Nanobody variants against the RNA-binding protein Hfq

The target was Hfq, a bacterial protein that helps small regulatory RNAs pair with messenger RNAs. The site was a largely hydrophobic stretch of its beta strands, together with neighbouring loops and a little of a helix.

Target sequence: METRQDLQNRFLNALRRSRARVYVFLVNGIKLKGVIGGFDMFVILLHNGVSQIVYKHAISAIVPVRQQDLDSILREEQA

Starting nanobody sequence: EVQLVESGGGLVQAGGSLRLFCAASGFTVSRSVVAWLRQAPGKRREWVATILPNGVAFYADSVKDRFTISRDNAKNTVSLQMNSLKPEDTAIYFCARGALVFNLDDPSSYDYWGQGTQVTVSS

A model of the two together, with the target as the first chain:
Amino acid sequence: METRQDLQNRFLNALRRSRARVYVFLVNGIKLKGVIGGFDMFVILLHNGVSQIVYKHAISAIVPVRQQDLDSILREEQA
Amino acid sequence: EVQLVESGGGLVQAGGSLRLFCAASGFTVSRSVVAWLRQAPGKRREWVATILPNGVAFYADSVKDRFTISRDNAKNTVSLQMNSLKPEDTAIYFCARGALVFNLDDPSSYDYWGQGTQVTVSS
């Protein structure tokens, strides 16, 4: 079953395409903010004035800053 | 236990080419972000090139179109092909791995470094 990874990839790609600003919550409690510029199996590229690389295993959650962006992404994925 | 060992440096005439190698141990280069940085005499360390796990590469403007970063997964090595070398490319070149969160062009955000290899470009 690959549905969880497929959902992650679709969610990340939707965030990238929409250029939504996101919070990236790290497992150590740090919160980053930026726009996803790209990702692969192991890392994400986060733009916030600099080009920041974050390893996925350091991430606990990625959440759009604005609720309307989350709602739009969820509606699009359910269509 | 993470180690990075650079090699391939030397003296080369301006306009020439050189290929650097970075042998990694204690981690897998195909699952990591590996970069080349350099430090010229009397200057701060500066970012040169980075390769992502998916093979996408980024370059500093000063080396774009002249340098190519690549990876050999079987040998667990990263290399830097340097063409059209200029005297201002003279520096110690370091292979480095980024921390769990790091900025591409910020040397302080890299957590593992090799000893470096000297590249000298004569005019």

All structures and all gains or losses in binding described here were computed, and none was checked by experiment. Residues are numbered sequentially along each chain, without an antibody numbering scheme.

In the starting model, the nanobody's CDR3 loop ran alongside a target strand. Binder Leu100, Phe102 and Leu104 formed backbone-to-backbone hydrogen bonds with Hfq Tyr55, Ile53 and Ser51, respectively, much as an added strand of a sheet would. CDR1 and CDR2 covered the adjoining surface around Hfq Asp40, Phe42 and Val43. Each trial made a substitution in the current lead, the best-ranked nanobody at that point.

Trial 1 changed leucine 52 to asparagine in CDR2, and the variant ranked far lower than the starting design. The leucine had only grazed Hfq Asp40 and Ile53, yet with asparagine the nanobody could not be placed reliably. A polar amide may be a poor fit at the edge of this hydrophobic patch.

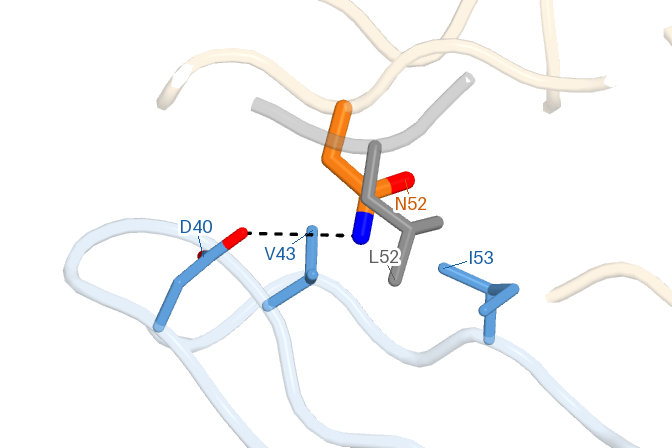
Leucine 52 to asparagine beside Hfq Asp40, Val43 and Ile53, with the old side chain in gray, the new one in orange and target residues in blue. These views use one predicted model apiece and draw its polar contacts as dashes; the text follows the consensus of the predictions, so the two can differ.

In trial 2, phenylalanine 102 to methionine in CDR3 was predicted to impair binding severely. The phenylalanine had rested against Hfq Ile53 while pairing with its backbone, and the variant gave no trustworthy model of the complex. A flexible chain may support that pairing less well than a rigid ring.

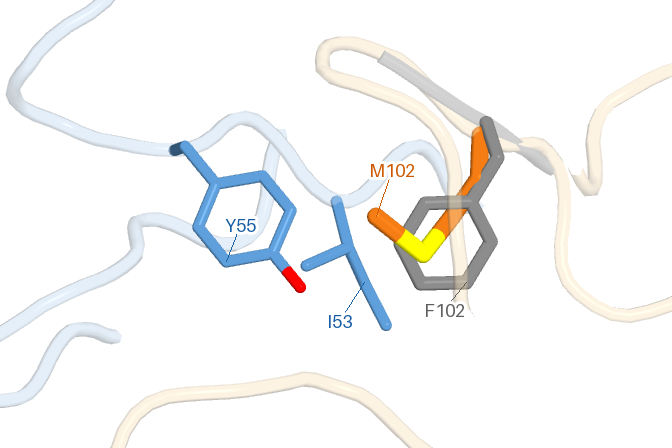
Phenylalanine 102 to methionine, with Hfq Ile53 and Tyr55.

Trial 3, valine 33 to tryptophan in CDR1, ranked worse. The valine had sat against Hfq Val43 and made a backbone hydrogen bond to Tyr55. No dependable pose emerged with tryptophan, whose large indole probably lacked room there.

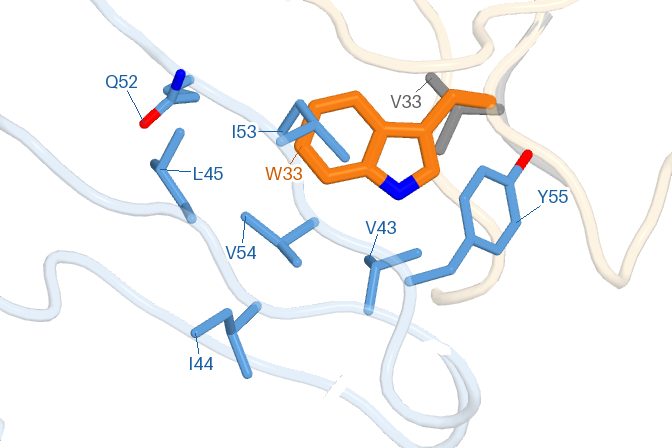
Valine 33 to tryptophan, with the variant laid onto the earlier design's pose near Hfq Val43, Leu45, Ile53 and Tyr55.

Trial 4 changed asparagine 54 to serine in CDR2, and predicted binding was greatly improved. Serine kept both the backbone hydrogen bond and the packing that asparagine had made with Hfq Asp40. Elsewhere, binder Val33 gained contact with Hfq Ile53, while binder Leu100 lost its packing against Hfq Tyr55 and His57, and binder Val101 lost contact with Hfq Gln52. A smaller polar residue may sit more comfortably against the acidic loop, although the unchanged local contacts did not explain so large a gain. This variant became the current lead.

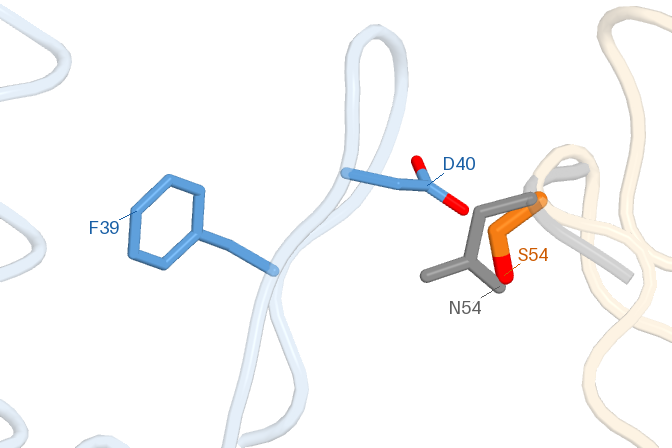
Asparagine 54 to serine, with Hfq Phe39 and Asp40.

Phenylalanine 102 to isoleucine, in trial 5, ranked far below the new lead. Isoleucine preserved the backbone bond and packing with Hfq Ile53 and also reached Tyr55, and binder Val33, Leu52 and Gly98 picked up contacts. However, binder Leu104 lost its backbone pairing with Hfq Ser51, and binder Val33 and Val101 came away from Hfq Val43 and Leu26, respectively. The branched side chain may have disturbed how the loop lay along the strand.

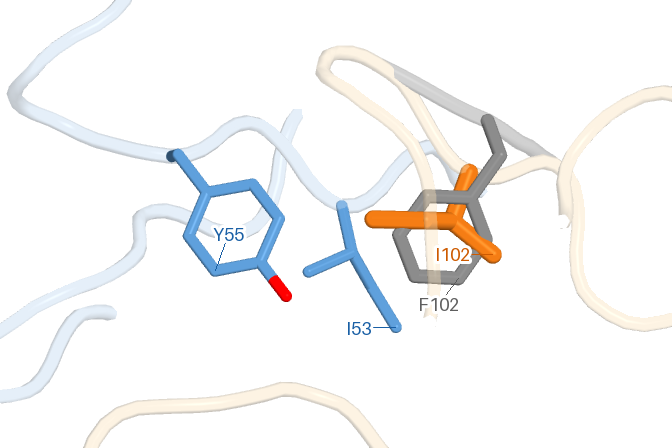
Phenylalanine 102 to isoleucine, with Hfq Ile53 and Tyr55.

In trial 6, arginine 97 to lysine at the base of CDR3 was expected to hurt considerably. The arginine had only brushed Hfq Tyr55. Lysine made no consistent target contact, the pose shifted, and binder Val33 lost its contact with Hfq Ile53. Since both residues are positive, arginine's shape or hydrogen bonding may have helped position the loop.

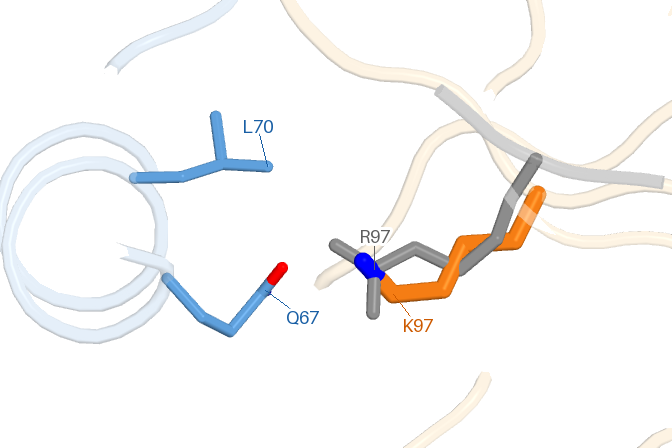
Arginine 97 to lysine, with the old binder laid onto the new pose and Hfq Gln67 and Leu70 drawn.

Trial 7 changed arginine 31 to serine in CDR1, and predicted binding was sharply reduced. The arginine had lain against the ring of Hfq Phe42, whereas the serine variant could not be positioned with confidence. That left it unclear whether this particular contact was responsible.

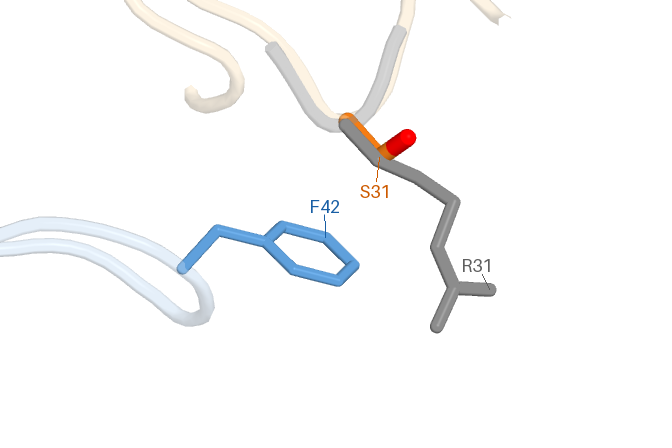
Arginine 31 to serine, with Hfq Phe42.

In trial 8, leucine 100 to alanine in CDR3 was predicted to improve binding. Alanine gave up the leucine's contact with Hfq Ala58 but retained the backbone pairing with Tyr55. This suggested that the position worked mainly through its backbone, and that a small side chain fitted more easily beside the target helix. The variant, carrying Ser54 and Ala100, became the current lead.

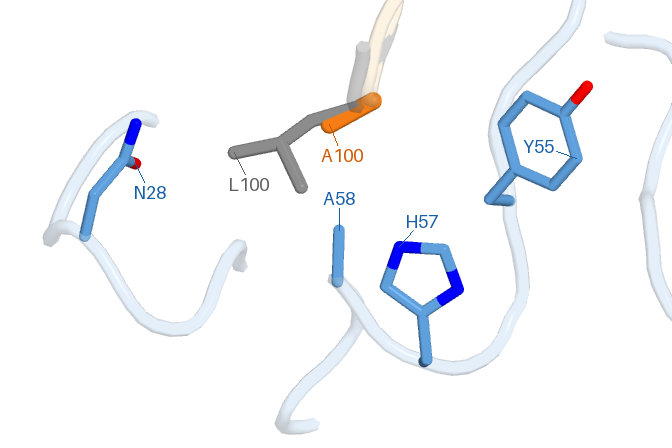
Leucine 100 to alanine, with Hfq Asn28, Tyr55, His57 and Ala58.

Trial 9, glycine 98 to alanine in CDR3, ranked far worse than that lead. The glycine had made only marginal contact with Hfq Tyr55, and the variant had no reliable placement. The loop may need a backbone shape or a tight fit that an added methyl group prevents.

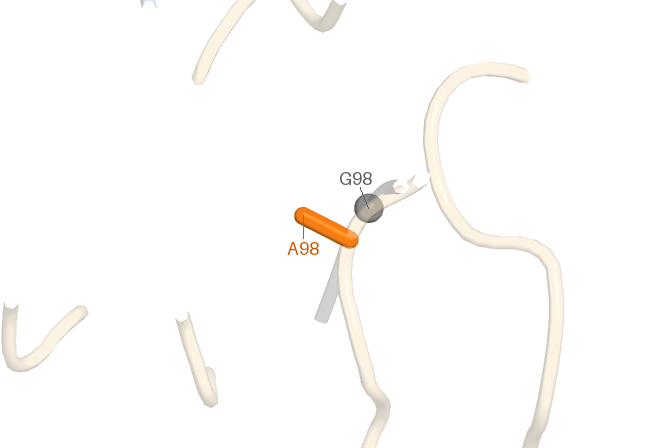
Glycine 98 to alanine, with no target residue close enough to be drawn.

Trial 10 changed valine 101 to leucine in CDR3 and was predicted to impair binding greatly. The valine had nestled among Hfq Leu26, Leu32 and Val54, but the leucine model was too uncertain to interpret. Both side chains are hydrophobic, so this cluster appeared to select for size and shape as well.

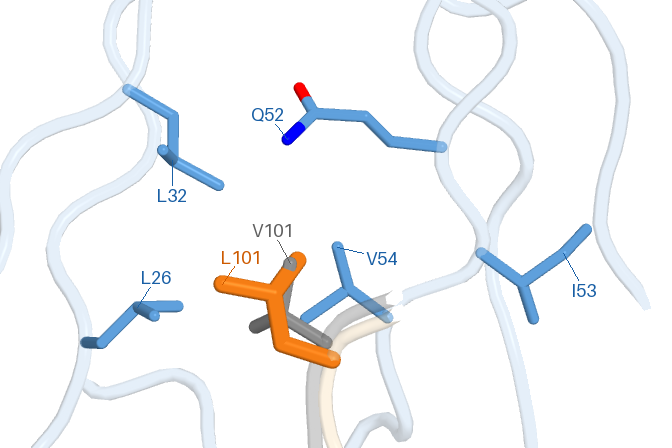
Valine 101 to leucine, with Hfq Leu26, Leu32, Gln52, Ile53 and Val54.

With leucine 52 to histidine in trial 11, the nanobody ranked much lower. The leucine's faint contacts with Hfq Asp40 and Ile53 gave way to an uncertain pose. As with asparagine, a more polar residue may have upset the local packing of CDR2.

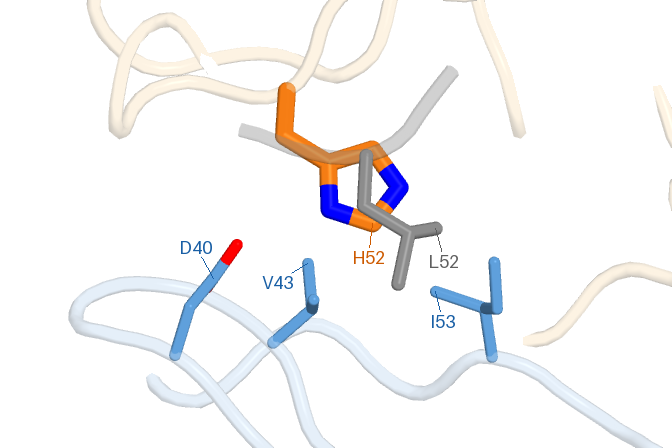
Leucine 52 to histidine, with Hfq Asp40, Val43 and Ile53.

In trial 12, phenylalanine 102 to glutamine was expected to hurt badly. No credible complex was obtained. A polar amide would be a poor replacement for the ring that had covered the hydrocarbon side chain of Hfq Ile53.

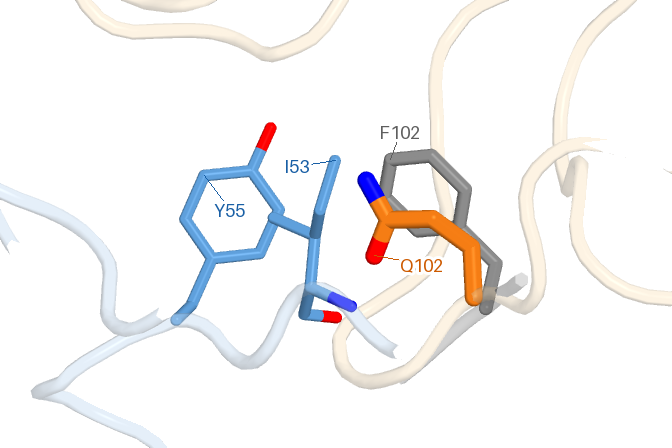
Phenylalanine 102 to glutamine, with Hfq Ile53 and Tyr55.

Trial 13 changed arginine 31 to isoleucine, which ranked far lower. Like arginine, isoleucine lay against Hfq Phe42, and binder Val33 and Leu104 added packing against Hfq Tyr55 and Ile53, respectively. The contacts did not account for the drop.

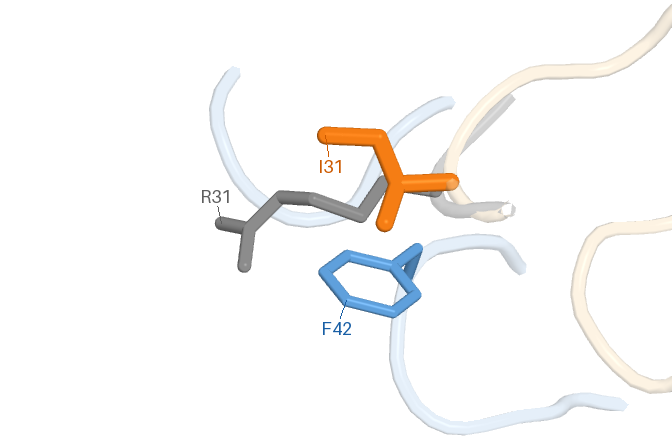
Arginine 31 to isoleucine, with Hfq Phe42.

Trial 14 changed phenylalanine 102 to proline, and predicted binding was heavily reduced. The variant had no well-defined pose. Proline removes the aromatic ring and also lacks a backbone amide hydrogen, so it probably compromised both the packing and the strand pairing with Hfq Ile53.

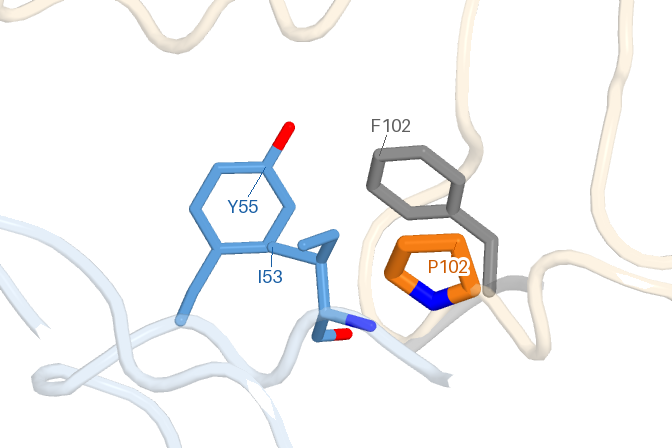
Phenylalanine 102 to proline, with Hfq Ile53 and Tyr55.

Trial 15 repeated arginine 31 to serine, now in the lead containing Ala100, and predicted binding was essentially unchanged. Serine touched Hfq Phe42 as arginine had, so a long, charged side chain was not required for that contact. The contrast with trial 7 could reflect the different residue at binder position 100 or variability in the predictions. The current lead kept Arg31.

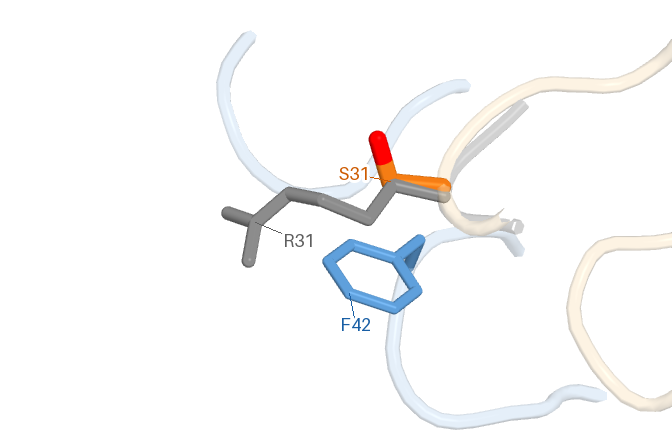
Arginine 31 to serine in the Ala100 design, with Hfq Phe42.

Trial 16 repeated phenylalanine 102 to methionine on the current lead, and it again ranked far worse. This time the pose could be read: methionine kept the backbone bond and packing with Hfq Ile53 and added contact with Tyr55. Binder Val33 and Leu52 gained contacts with Hfq Tyr55 and Ile53, but binder Val33, Val101 and Asn103 lost theirs with Hfq Val43, Leu26 and Val50, respectively. As with isoleucine, local gains seemed to come at the cost of the wider fit.

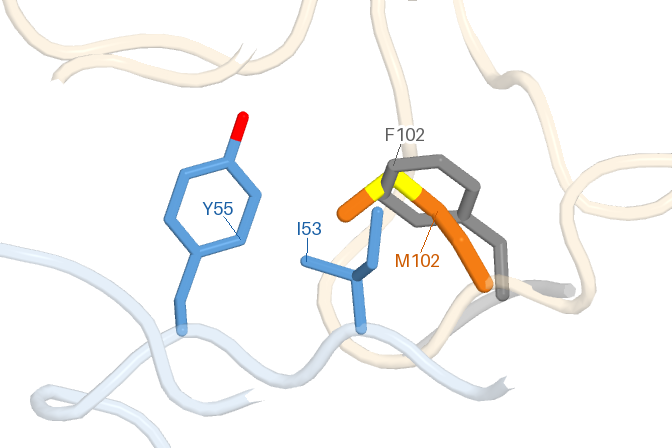
Phenylalanine 102 to methionine in the Ser54 and Ala100 design, with Hfq Ile53 and Tyr55.

In trial 17, serine 54 to tyrosine was predicted to impair binding severely. The serine had packed against Hfq Asp40 and made a backbone hydrogen bond to it, while the tyrosine variant could not be placed convincingly. Together with trial 4, this suggested limited room beside that target loop.

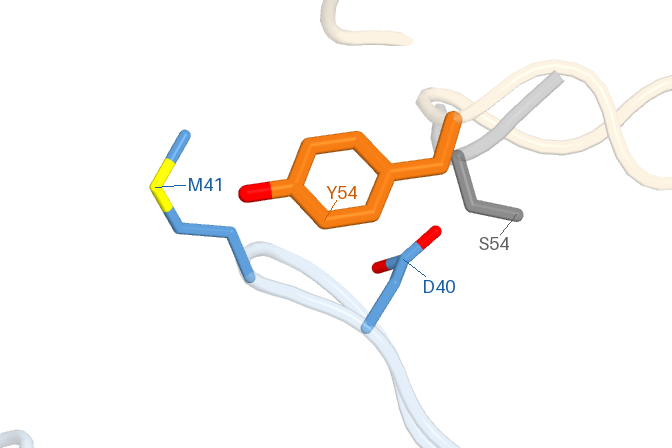
Serine 54 to tyrosine, with Hfq Asp40 and Met41.

The best design overall was the trial 8 variant, which combined asparagine 54 to serine with leucine 100 to alanine. It ranked far higher than the starting nanobody, and its interface was predicted with confidence.

Final nanobody sequence: EVQLVESGGGLVQAGGSLRLFCAASGFTVSRSVVAWLRQAPGKRREWVATILPSGVAFYADSVKDRFTISRDNAKNTVSLQMNSLKPEDTAIYFCARGAAVFNLDDPSSYDYWGQGTQVTVSS

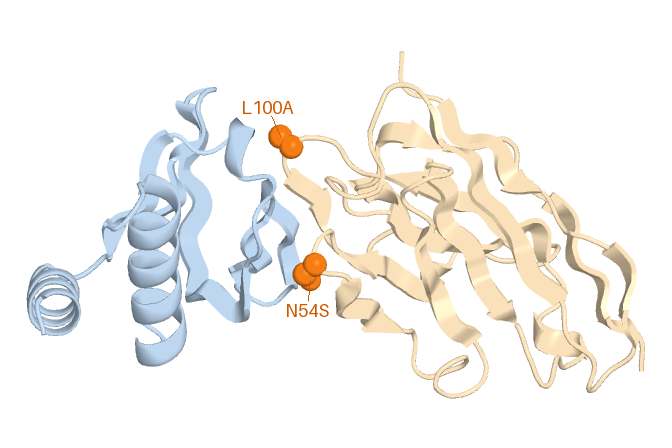
The whole final complex, with Hfq in pale blue, the nanobody in pale orange and the side chains that differ from the start as orange spheres.

Against this site, the predictions favored a CDR3 that paired its backbone with Hfq Tyr55, Ile53 and Ser51 through binder positions 100, 102 and 104. Along that stretch they preferred a small alanine at 100, a compact valine at 101 facing Hfq Leu26, Leu32 and Val54, and phenylalanine at 102 over Hfq Ile53. In the other loops they favored a modest hydrophobic residue at binder position 33, against Hfq Val43 and Ile53, and a small polar one at 54, beside Hfq Asp40. Binder Pro53, Asn103 and Leu104 also formed part of the interface but were never varied. Arginine was the safest choice at binder position 31 against Hfq Phe42, where serine matched it only in the Ala100 design and isoleucine fared poorly.

The predictions argued against added bulk at binder positions 33, 54 and 101, and against every replacement tried for Phe102. They also favored keeping binder Leu52, Arg97 and Gly98, even though these hardly met the target. Extra contacts alone were a poor guide to rank, and both substitutions that improved predicted binding made a side chain smaller while preserving its backbone hydrogen bond to Hfq.